Side-chain replacements in a nanobody designed against a ketosteroid isomerase-like protein

The target is a ketosteroid isomerase-like protein from Actinomycetes.

Target sequence: MGQARELMNRVTEAVVAGDLDVLREVYDKDVVVTTPDAGTLHGIEAFIGWNRSFVDSFSERDYHSERGLETGECAIDQGEFIGTHTGPMELPDGSSLPPTGKRIRMRSVDIATVSDGKIVRHDFYFDQADLAAQLGVAPTA

Starting nanobody, numbered sequentially along the chain: QLQLVESGGGLVQAGGSMRLSCAASRNFYNYMVGWHRQAPGKQRELVAKIWFTLIDYADSVKGRFTISRDNTKNTVYLQMNSLKVEDTAVYYCAAGGFFSPLNYWGQGTQVTVSS

Predicted starting complex, target first:
């Protein structure tokens, strides 16, 4: 297991546990993160904020790995983030989606790039429409 | 980067109708899209929003304004009927993704309702 794989595993464990302060130890302060929902996030504090939204909204979190890969300084995770919607979810306009109690499985791929023992880039891919459907806000009104 | 461009604003007499358009530079069907307005001397307020099947309106415009979305044209509309002088404002289109605030804003279009 190379360094990129080790750092990626630490990140996944930290997010599942809700221990987001660990991210400051793993990521470069000026990390660049791409997301399908929030666009490009600049810096570790923006990334922690994005993860805090997930952690605050969902409990009983888990990650089910389908495939973990490593090539050079890159690690790739393919799997599902899992959680139960038990906390209020802040919507983009500042309003709140009350807890639905729904258990979601968010199929995702993410790619971390490591330099000098820190994650300097992280790219996330997941299907927002599928997530919305699982939460009952899309096509199943 | 998602870019939003509003059009359709202008001058209209009280009691009239107007339709605003918010065109996106790419597909944005998963985004929450809102129309906001800012009248002179007032805070910007949400007027209408659409997110998948979720549609909501400010009380002041219910029954008069209709938000709609045409995903084949990457466009969200605001149909404004029975316009009042109090509806005079700059109208902004804004969008945000699932775990994000409203990160994408248009430049705004002026709506002026004359008595």
């Amino acid at each position: 297991m190379g360094q990129a794989r080790e750092l990626m595993n630490r990140v996944t464990e930290a997010v599942v546990a809700g221990d987001l302060d660990v991210l400051r130890e793993v990521y470069d302060k000026d990390v660049v993160v791409t997301t399908p929902d929030a666009g490009t996030l600049h810096g570790i504090e923006a990334f922690i904020g994005w993860n805090r939204s997930f952690v605050d909204s969902f409990s009983e979190r888990d990650y089910h790995s389908e495939r973990g890969l490593e090539t050079g300084e890159c690690a790739i995770d393919q799997g599902e983030f899992i959680g139960t919607h038990t906390g209020p979810m802040e919507l983009p306009d500042g309003s709140s989606l009350p807890p639905t109690g729904k258990r979601i499985r968010m199929r995702s791929v993410d790619i971390a790039t490591v330099s000098d023992g820190k994650i300097v880039r992280h790219d996330f891919y997941f299907d927002q429409a599928d997530l919305a459907a699982q939460l009952g806000v899309a096509p199943t009104a | 980067q998602l870019q939003l461009v509003e059009s359709g604003g202008g001058l209209v007499q009280a009691g009239g109708s107007m339709r605003l358009s918010c065109a996106a530079s790419r597909n944005f069907y998963n985004y929450m899209v809102g129309w906001h307005r800012q009248a002179p001397g007032k805070q910007r307020e949400l007027v209408a929003k659409i997110w998948f099947t979720l549609i909501d309106y400010a009380d002041s415009v219910k029954g008069r304004f209709t938000i709609s979305r045409d995903n084949t044209k990457n466009t969200v509309y605001l149909q404004m009927n029975s316009l009042k002088v109090e509806d005079t404002a700059v109208y902004y289109c804004a969008a945000g993704g699932f775990f994000s605030p409203l990160n994408y804003w248009g430049q705004g279009t002026q709506v002026t309702v004359s008595s």

All structures and binding outcomes described here are computed predictions, not experimental measurements.

Trial 1. F98W, in CDR3, ranks worse than the starting design, which remains the parent. Binder Phe98 lies against target Asp37, Met89, Gln128, Leu131, Ala132 and Leu135, and its backbone hydrogen-bonds to Gln128. Tryptophan keeps most of these partners but loses Gln128. The neighbouring binder Phe99 gains target Met89 while losing Phe54, Phe58 and its hydrogen bond to Asp37, suggesting that the larger ring displaces the loop.

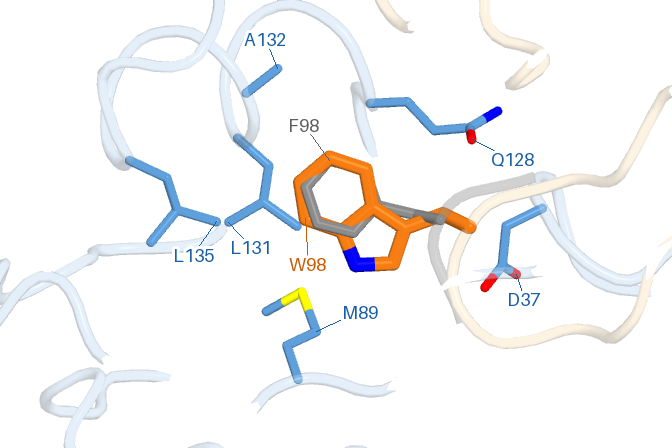
F98W beside target Met89, Gln128 and Leu131, with the old side chain gray, the new one orange and target residues blue. Dashes in these pictures mark polar contacts in a single prediction; the description keeps to bonds found in a majority of the models.

Trial 2. F99N, in CDR3, leaves the ranking about the same, and the parent is kept. Binder Phe99 contacts target Asp37, Ser53 and a hydrophobic cluster of Phe54, Phe58, Phe126 and Leu131. Asparagine gives up that cluster, and binder Phe98 also loses some packing. In exchange, Asn99 touches target Trp50 and hydrogen-bonds to Asp37 through both backbone and side chain, which may offset the losses.

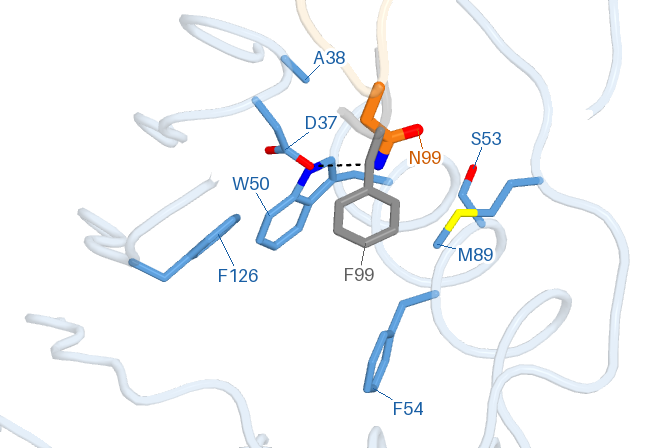
F99N near target Asp37, Trp50 and Phe54.

Trial 3. With F52N in CDR2, the design ranks far worse. The parent's Phe52 rests on target Ala129, Ala132 and Ala138, a nonpolar patch that probably suits a small amide poorly. The variant cannot be placed reliably on the target, so its contacts are unknown.

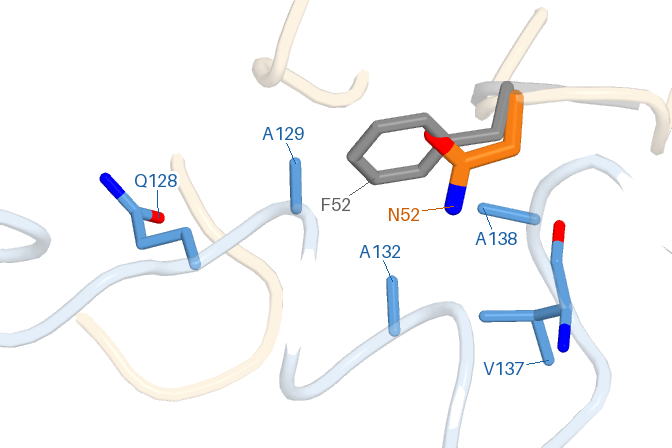
F52N overlaid on the parent's pose, near target Ala129, Ala132 and Ala138.

Trial 4. T53S, in CDR2, ranks about level with the parent and is not adopted. Both side chains hydrogen-bond to the backbone of target Val137, and serine adds a bond between the two backbones. Since the replacement preserves the hydroxyl, the threonine methyl group appears dispensable.

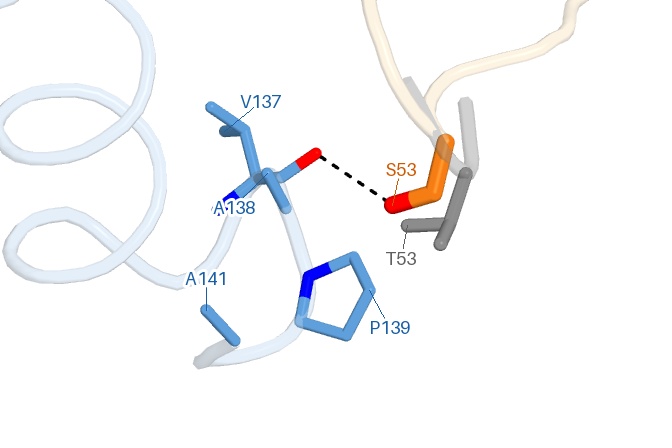
T53S beside target Val137, Ala138 and Pro139.

Trial 5. The CDR3 replacement S100Y ranks worse. Binder Ser100 touches target Ala38, whereas tyrosine also reaches Leu41, Gly49 and Trp50. Meanwhile binder Phe99 trades its packing against target Asp37 and Phe58 for Trp50 and Met106. The added surface may not compensate for disturbing this neighbour.

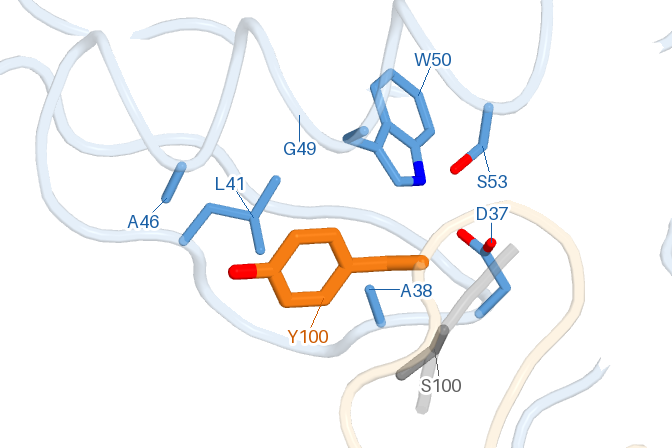
S100Y with target Ala38, Leu41, Gly49 and Trp50.

Trial 6. N30D, in CDR1, ranks better and becomes the parent. Binder Asn30 simply rests against target Gln128, while aspartate keeps that contact and adds a hydrogen bond. Binder Tyr31 also gains a hydrogen bond to the backbone of target Pro36. A carboxylate is a good acceptor for a glutamine amide, and the two new bonds plausibly anchor CDR1.

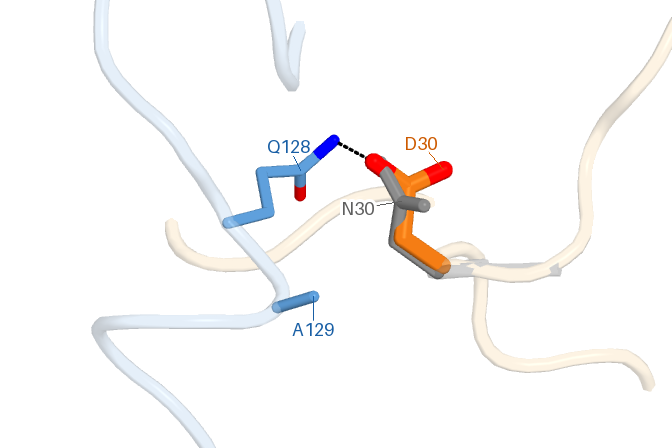
N30D beside target Gln128 and Ala129.

Trial 7. Adding P101K in CDR3 gives a design that ranks better, so the parent now carries N30D/P101K. Binder Pro101 only grazes target Pro92, but lysine forms a salt bridge with target Glu90. No other contacts change, which points to this charge pair as the likely source of the gain.

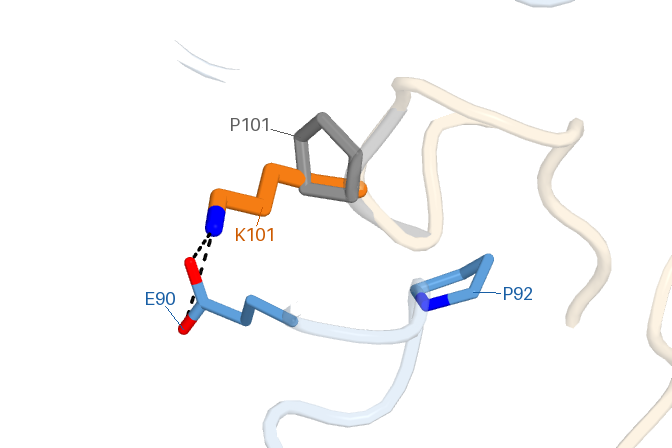
P101K near target Glu90 and Pro92.

Trial 8. D30N, which restores the starting CDR1 residue, ranks worse. Asparagine still touches target Gln128 but no longer hydrogen-bonds to it, and the bond from binder Tyr31 to target Pro36 disappears. This mirrors trial 6 and indicates that Asp30, which is retained, still contributes when the binder carries Lys101.

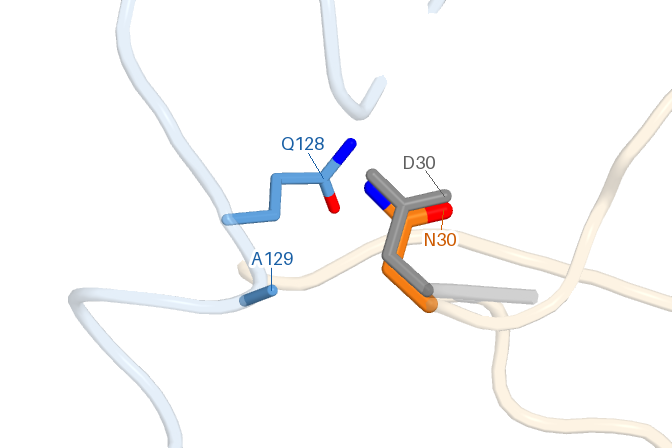
D30N beside target Gln128 and Ala129.

Trial 9. K49Q, in CDR2, ranks far worse than the parent. Binder Lys49 forms a salt bridge with target Asp93 and a hydrogen bond with Ser95. Glutamine touches and hydrogen-bonds to Asp93, but it lacks the charge and loses Ser95. A neutral donor seems to be a poor substitute for lysine against this acidic loop.

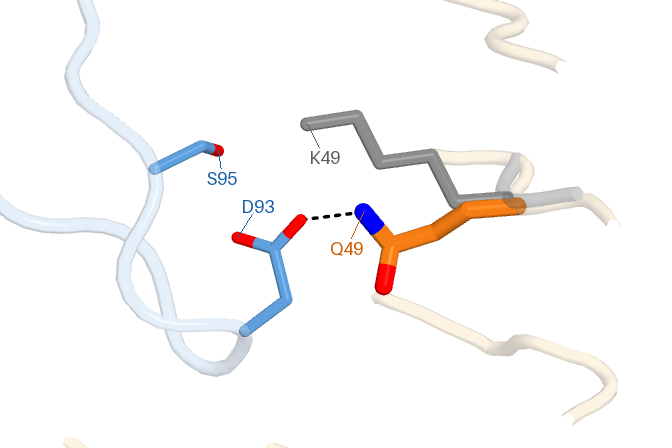
K49Q with target Asp93 and Ser95.

Trial 10. The ranking is also far worse for Y31I, in CDR1. Binder Tyr31 hydrogen-bonds to the backbone of target Pro36, whereas the shorter, nonpolar isoleucine makes only marginal contact with target Gln128. The backbone bond between binder Thr53 and target Val137 is lost as well, so the effect may extend to how CDR2 is seated.

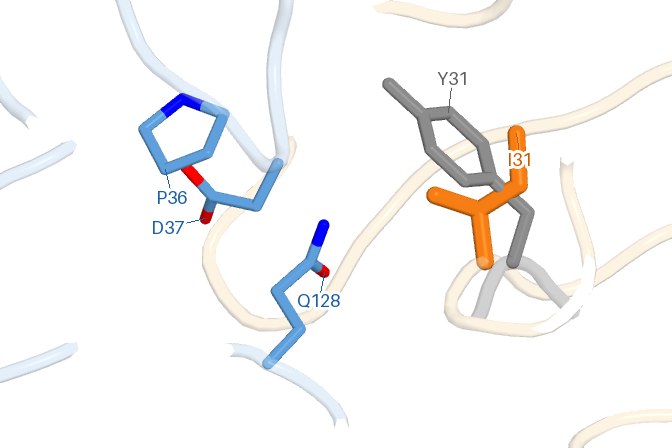
Y31I near target Pro36, Asp37 and Gln128.

Trial 11. F52L, in CDR2, ranks far worse. In the current parent, Phe52 covers target Ala129, Ala132, Val137 and Ala138. Leucine reaches only Ala129, and other contacts fall away, including binder Tyr29 with target Ala129 and the backbone bond of binder Thr53 to target Val137. Together with trial 3, this suggests that the patch needs the breadth of an aromatic ring as well as hydrophobicity.

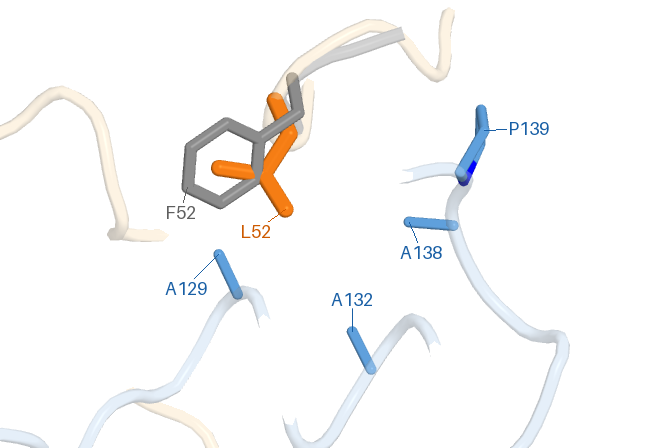
F52L near target Ala129, Ala132 and Ala138, with the parent overlaid on the variant's pose.

Trial 12. Introducing G97S into CDR3 makes the design rank far worse. Binder Gly97 shares a backbone hydrogen bond with target Asp37. Serine loses it and merely brushes target Asp37, Pro92 and Gln128. Glycine probably permits a close approach, or a backbone conformation, that even a small side chain hinders.

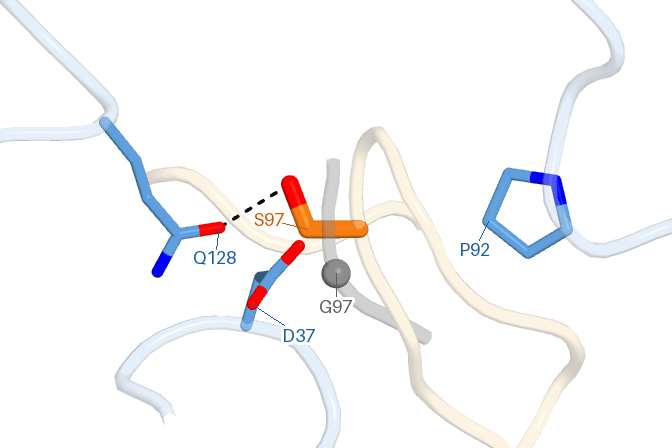
G97S among target Asp37, Pro92 and Gln128.

Trial 13. L102P, in CDR3, ranks far worse. Both residues lie against target Pro92 and Asp93, but only leucine makes a backbone hydrogen bond with Pro92. Proline has no amide hydrogen to donate, which likely explains the penalty. A new bond from binder Ser100 to the backbone of target Asp37 does not make up for it.

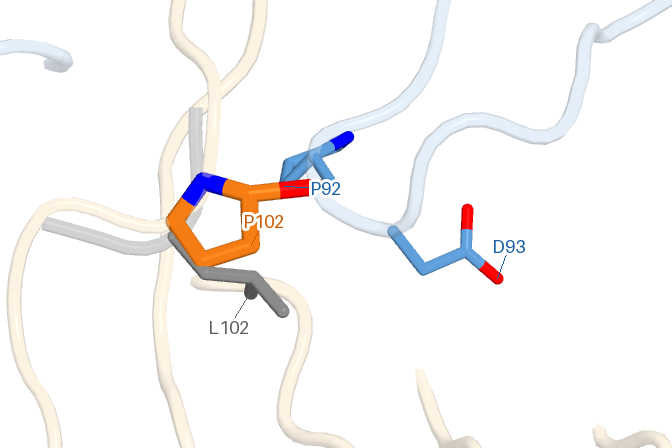
L102P beside target Pro92 and Asp93.

Trial 14. The CDR3 variant F99Y ranks far worse. Tyrosine hydrogen-bonds to target Ser57 and contacts Ser53, Phe54 and Met89, but it loses Asp37, Phe58, Phe126 and Leu131. The bonds from binder Gly97 to target Asp37 and from binder Tyr31 to target Pro36 also break. Asparagine was tolerated here while keeping its hold on Asp37, so detachment from that target loop may matter more than the lost hydrophobic packing.

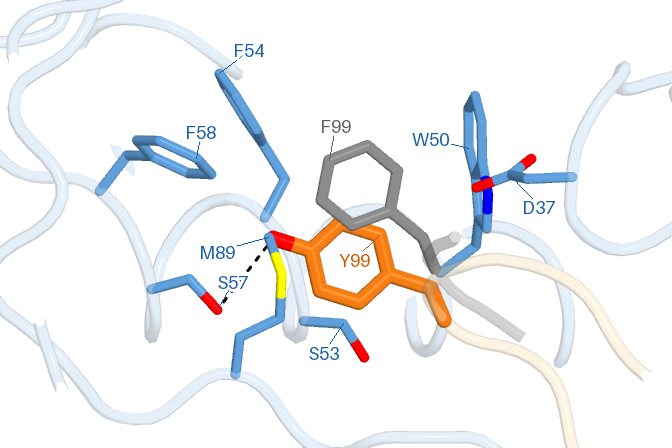
F99Y with target Asp37, Phe54, Ser57 and Phe58.

Trial 15. K101W, in CDR3, ranks far worse than the parent. The salt bridge from binder Lys101 to target Glu90 disappears, and tryptophan instead lies against target Gly49. Binder Phe98 and Phe99 lose target Ala132 and Leu131, respectively. Both the missing charge and a shift in the loop may contribute.

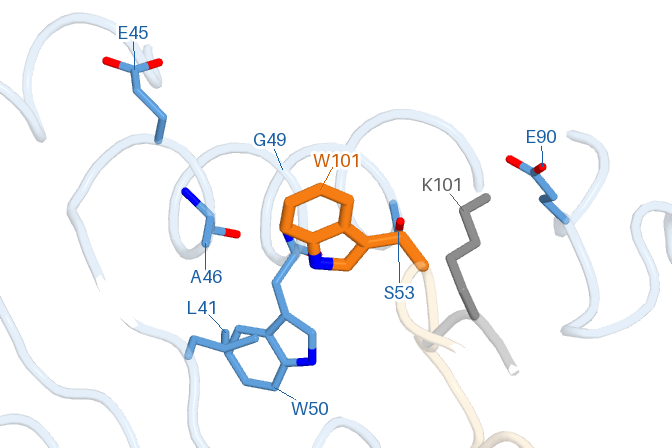
K101W near target Gly49, Trp50 and Glu90.

Trial 16. At the same position, K101F likewise ranks far worse. Phenylalanine scarcely contacts target Glu90 and Pro92, and the rest of the interface is unchanged. Loss of the salt bridge is common to both aromatic replacements and is the simplest explanation for their outcomes.

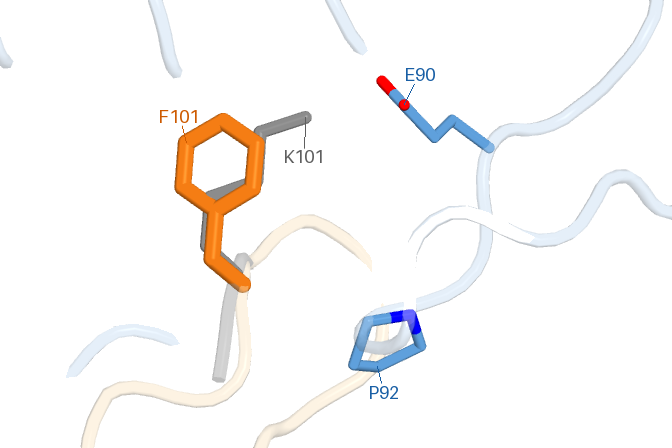
K101F near target Glu90 and Pro92.

Trial 17. With S100M in CDR3, the design ranks far worse. Methionine, like serine, touches only target Ala38. Further along the binder loop, Leu102 loses its packing and backbone bond with target Pro92, which binder Asn103 engages instead, and binder Thr53 loses its backbone bond to target Val137. As with tyrosine, a larger residue here appears to rearrange its neighbours unfavourably.

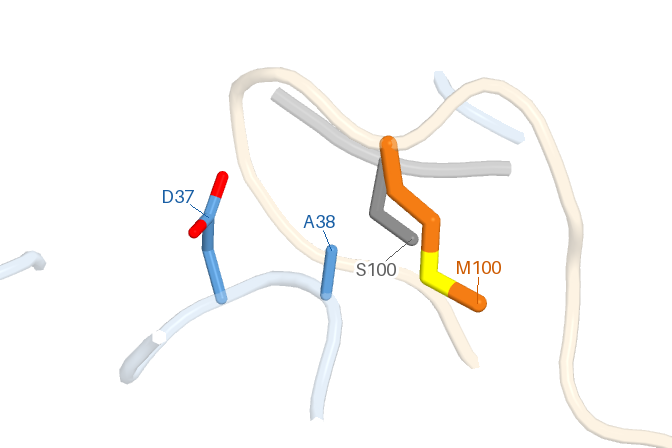
S100M beside target Asp37 and Ala38.

Trial 18. F98M, in CDR3, ranks better and is carried forward. Methionine keeps the backbone hydrogen bond to target Gln128 and the packing against Gln128, Leu131 and Ala132. It gives up target Met89 and Leu135, while binder Phe99 picks up Met89 without losing any partner. The contacts alone do not clearly explain the gain, although a slimmer, flexible side chain may let the loop settle, consistent with the worse ranking of tryptophan.

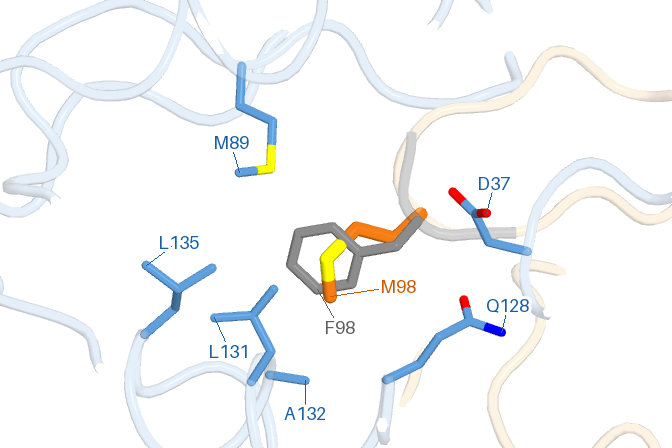
F98M among target Met89, Gln128, Leu131 and Ala132.

The best design overall is N30D/P101K/F98M, which ranks far better than the starting nanobody and has a confidently predicted interface.

Final sequence: QLQLVESGGGLVQAGGSMRLSCAASRNFYDYMVGWHRQAPGKQRELVAKIWFTLIDYADSVKGRFTISRDNTKNTVYLQMNSLKVEDTAVYYCAAGGMFSKLNYWGQGTQVTVSS

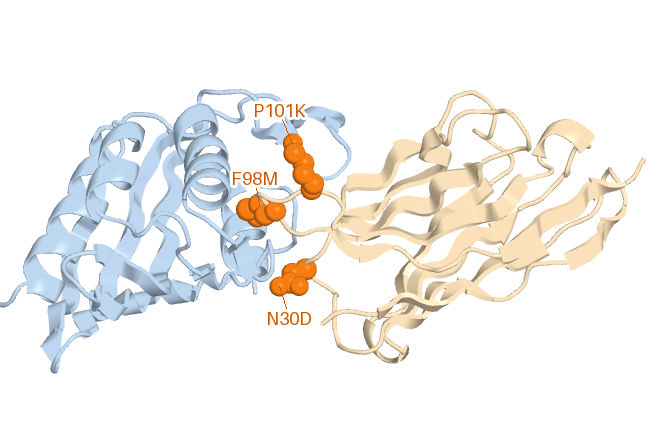
The final complex, with the target pale blue, the binder pale orange and side chains that differ from the start as orange spheres.

The predictions favour a binder that meets the target's acidic residues with positive charge, pairing Lys49 with target Asp93 and Lys101 with target Glu90. In CDR1 they favour an acceptor, Asp30, for target Gln128, and Tyr31 for the backbone of target Pro36. The target surface around Ala129, Leu131 and Ala132 is best served by a broad aromatic ring at binder position 52 and a flexible nonpolar methionine at 98. Backbone hydrogen bonds also appear central, from binder Gly97 and residue 99 to target Asp37, and from binder Leu102 to target Pro92.

Some latitude exists at binder position 53, where serine ranks like threonine, and at 99, where asparagine ranks like phenylalanine. For predicted binding, the changes to avoid are removing either lysine's charge, shrinking Phe52, or placing isoleucine at 31, a side chain at 97 or proline at 102. Added bulk in CDR3 is also disfavoured, whether as tryptophan at 98, tyrosine at 99, or tyrosine or methionine in place of the small Ser100, even when it creates new contacts.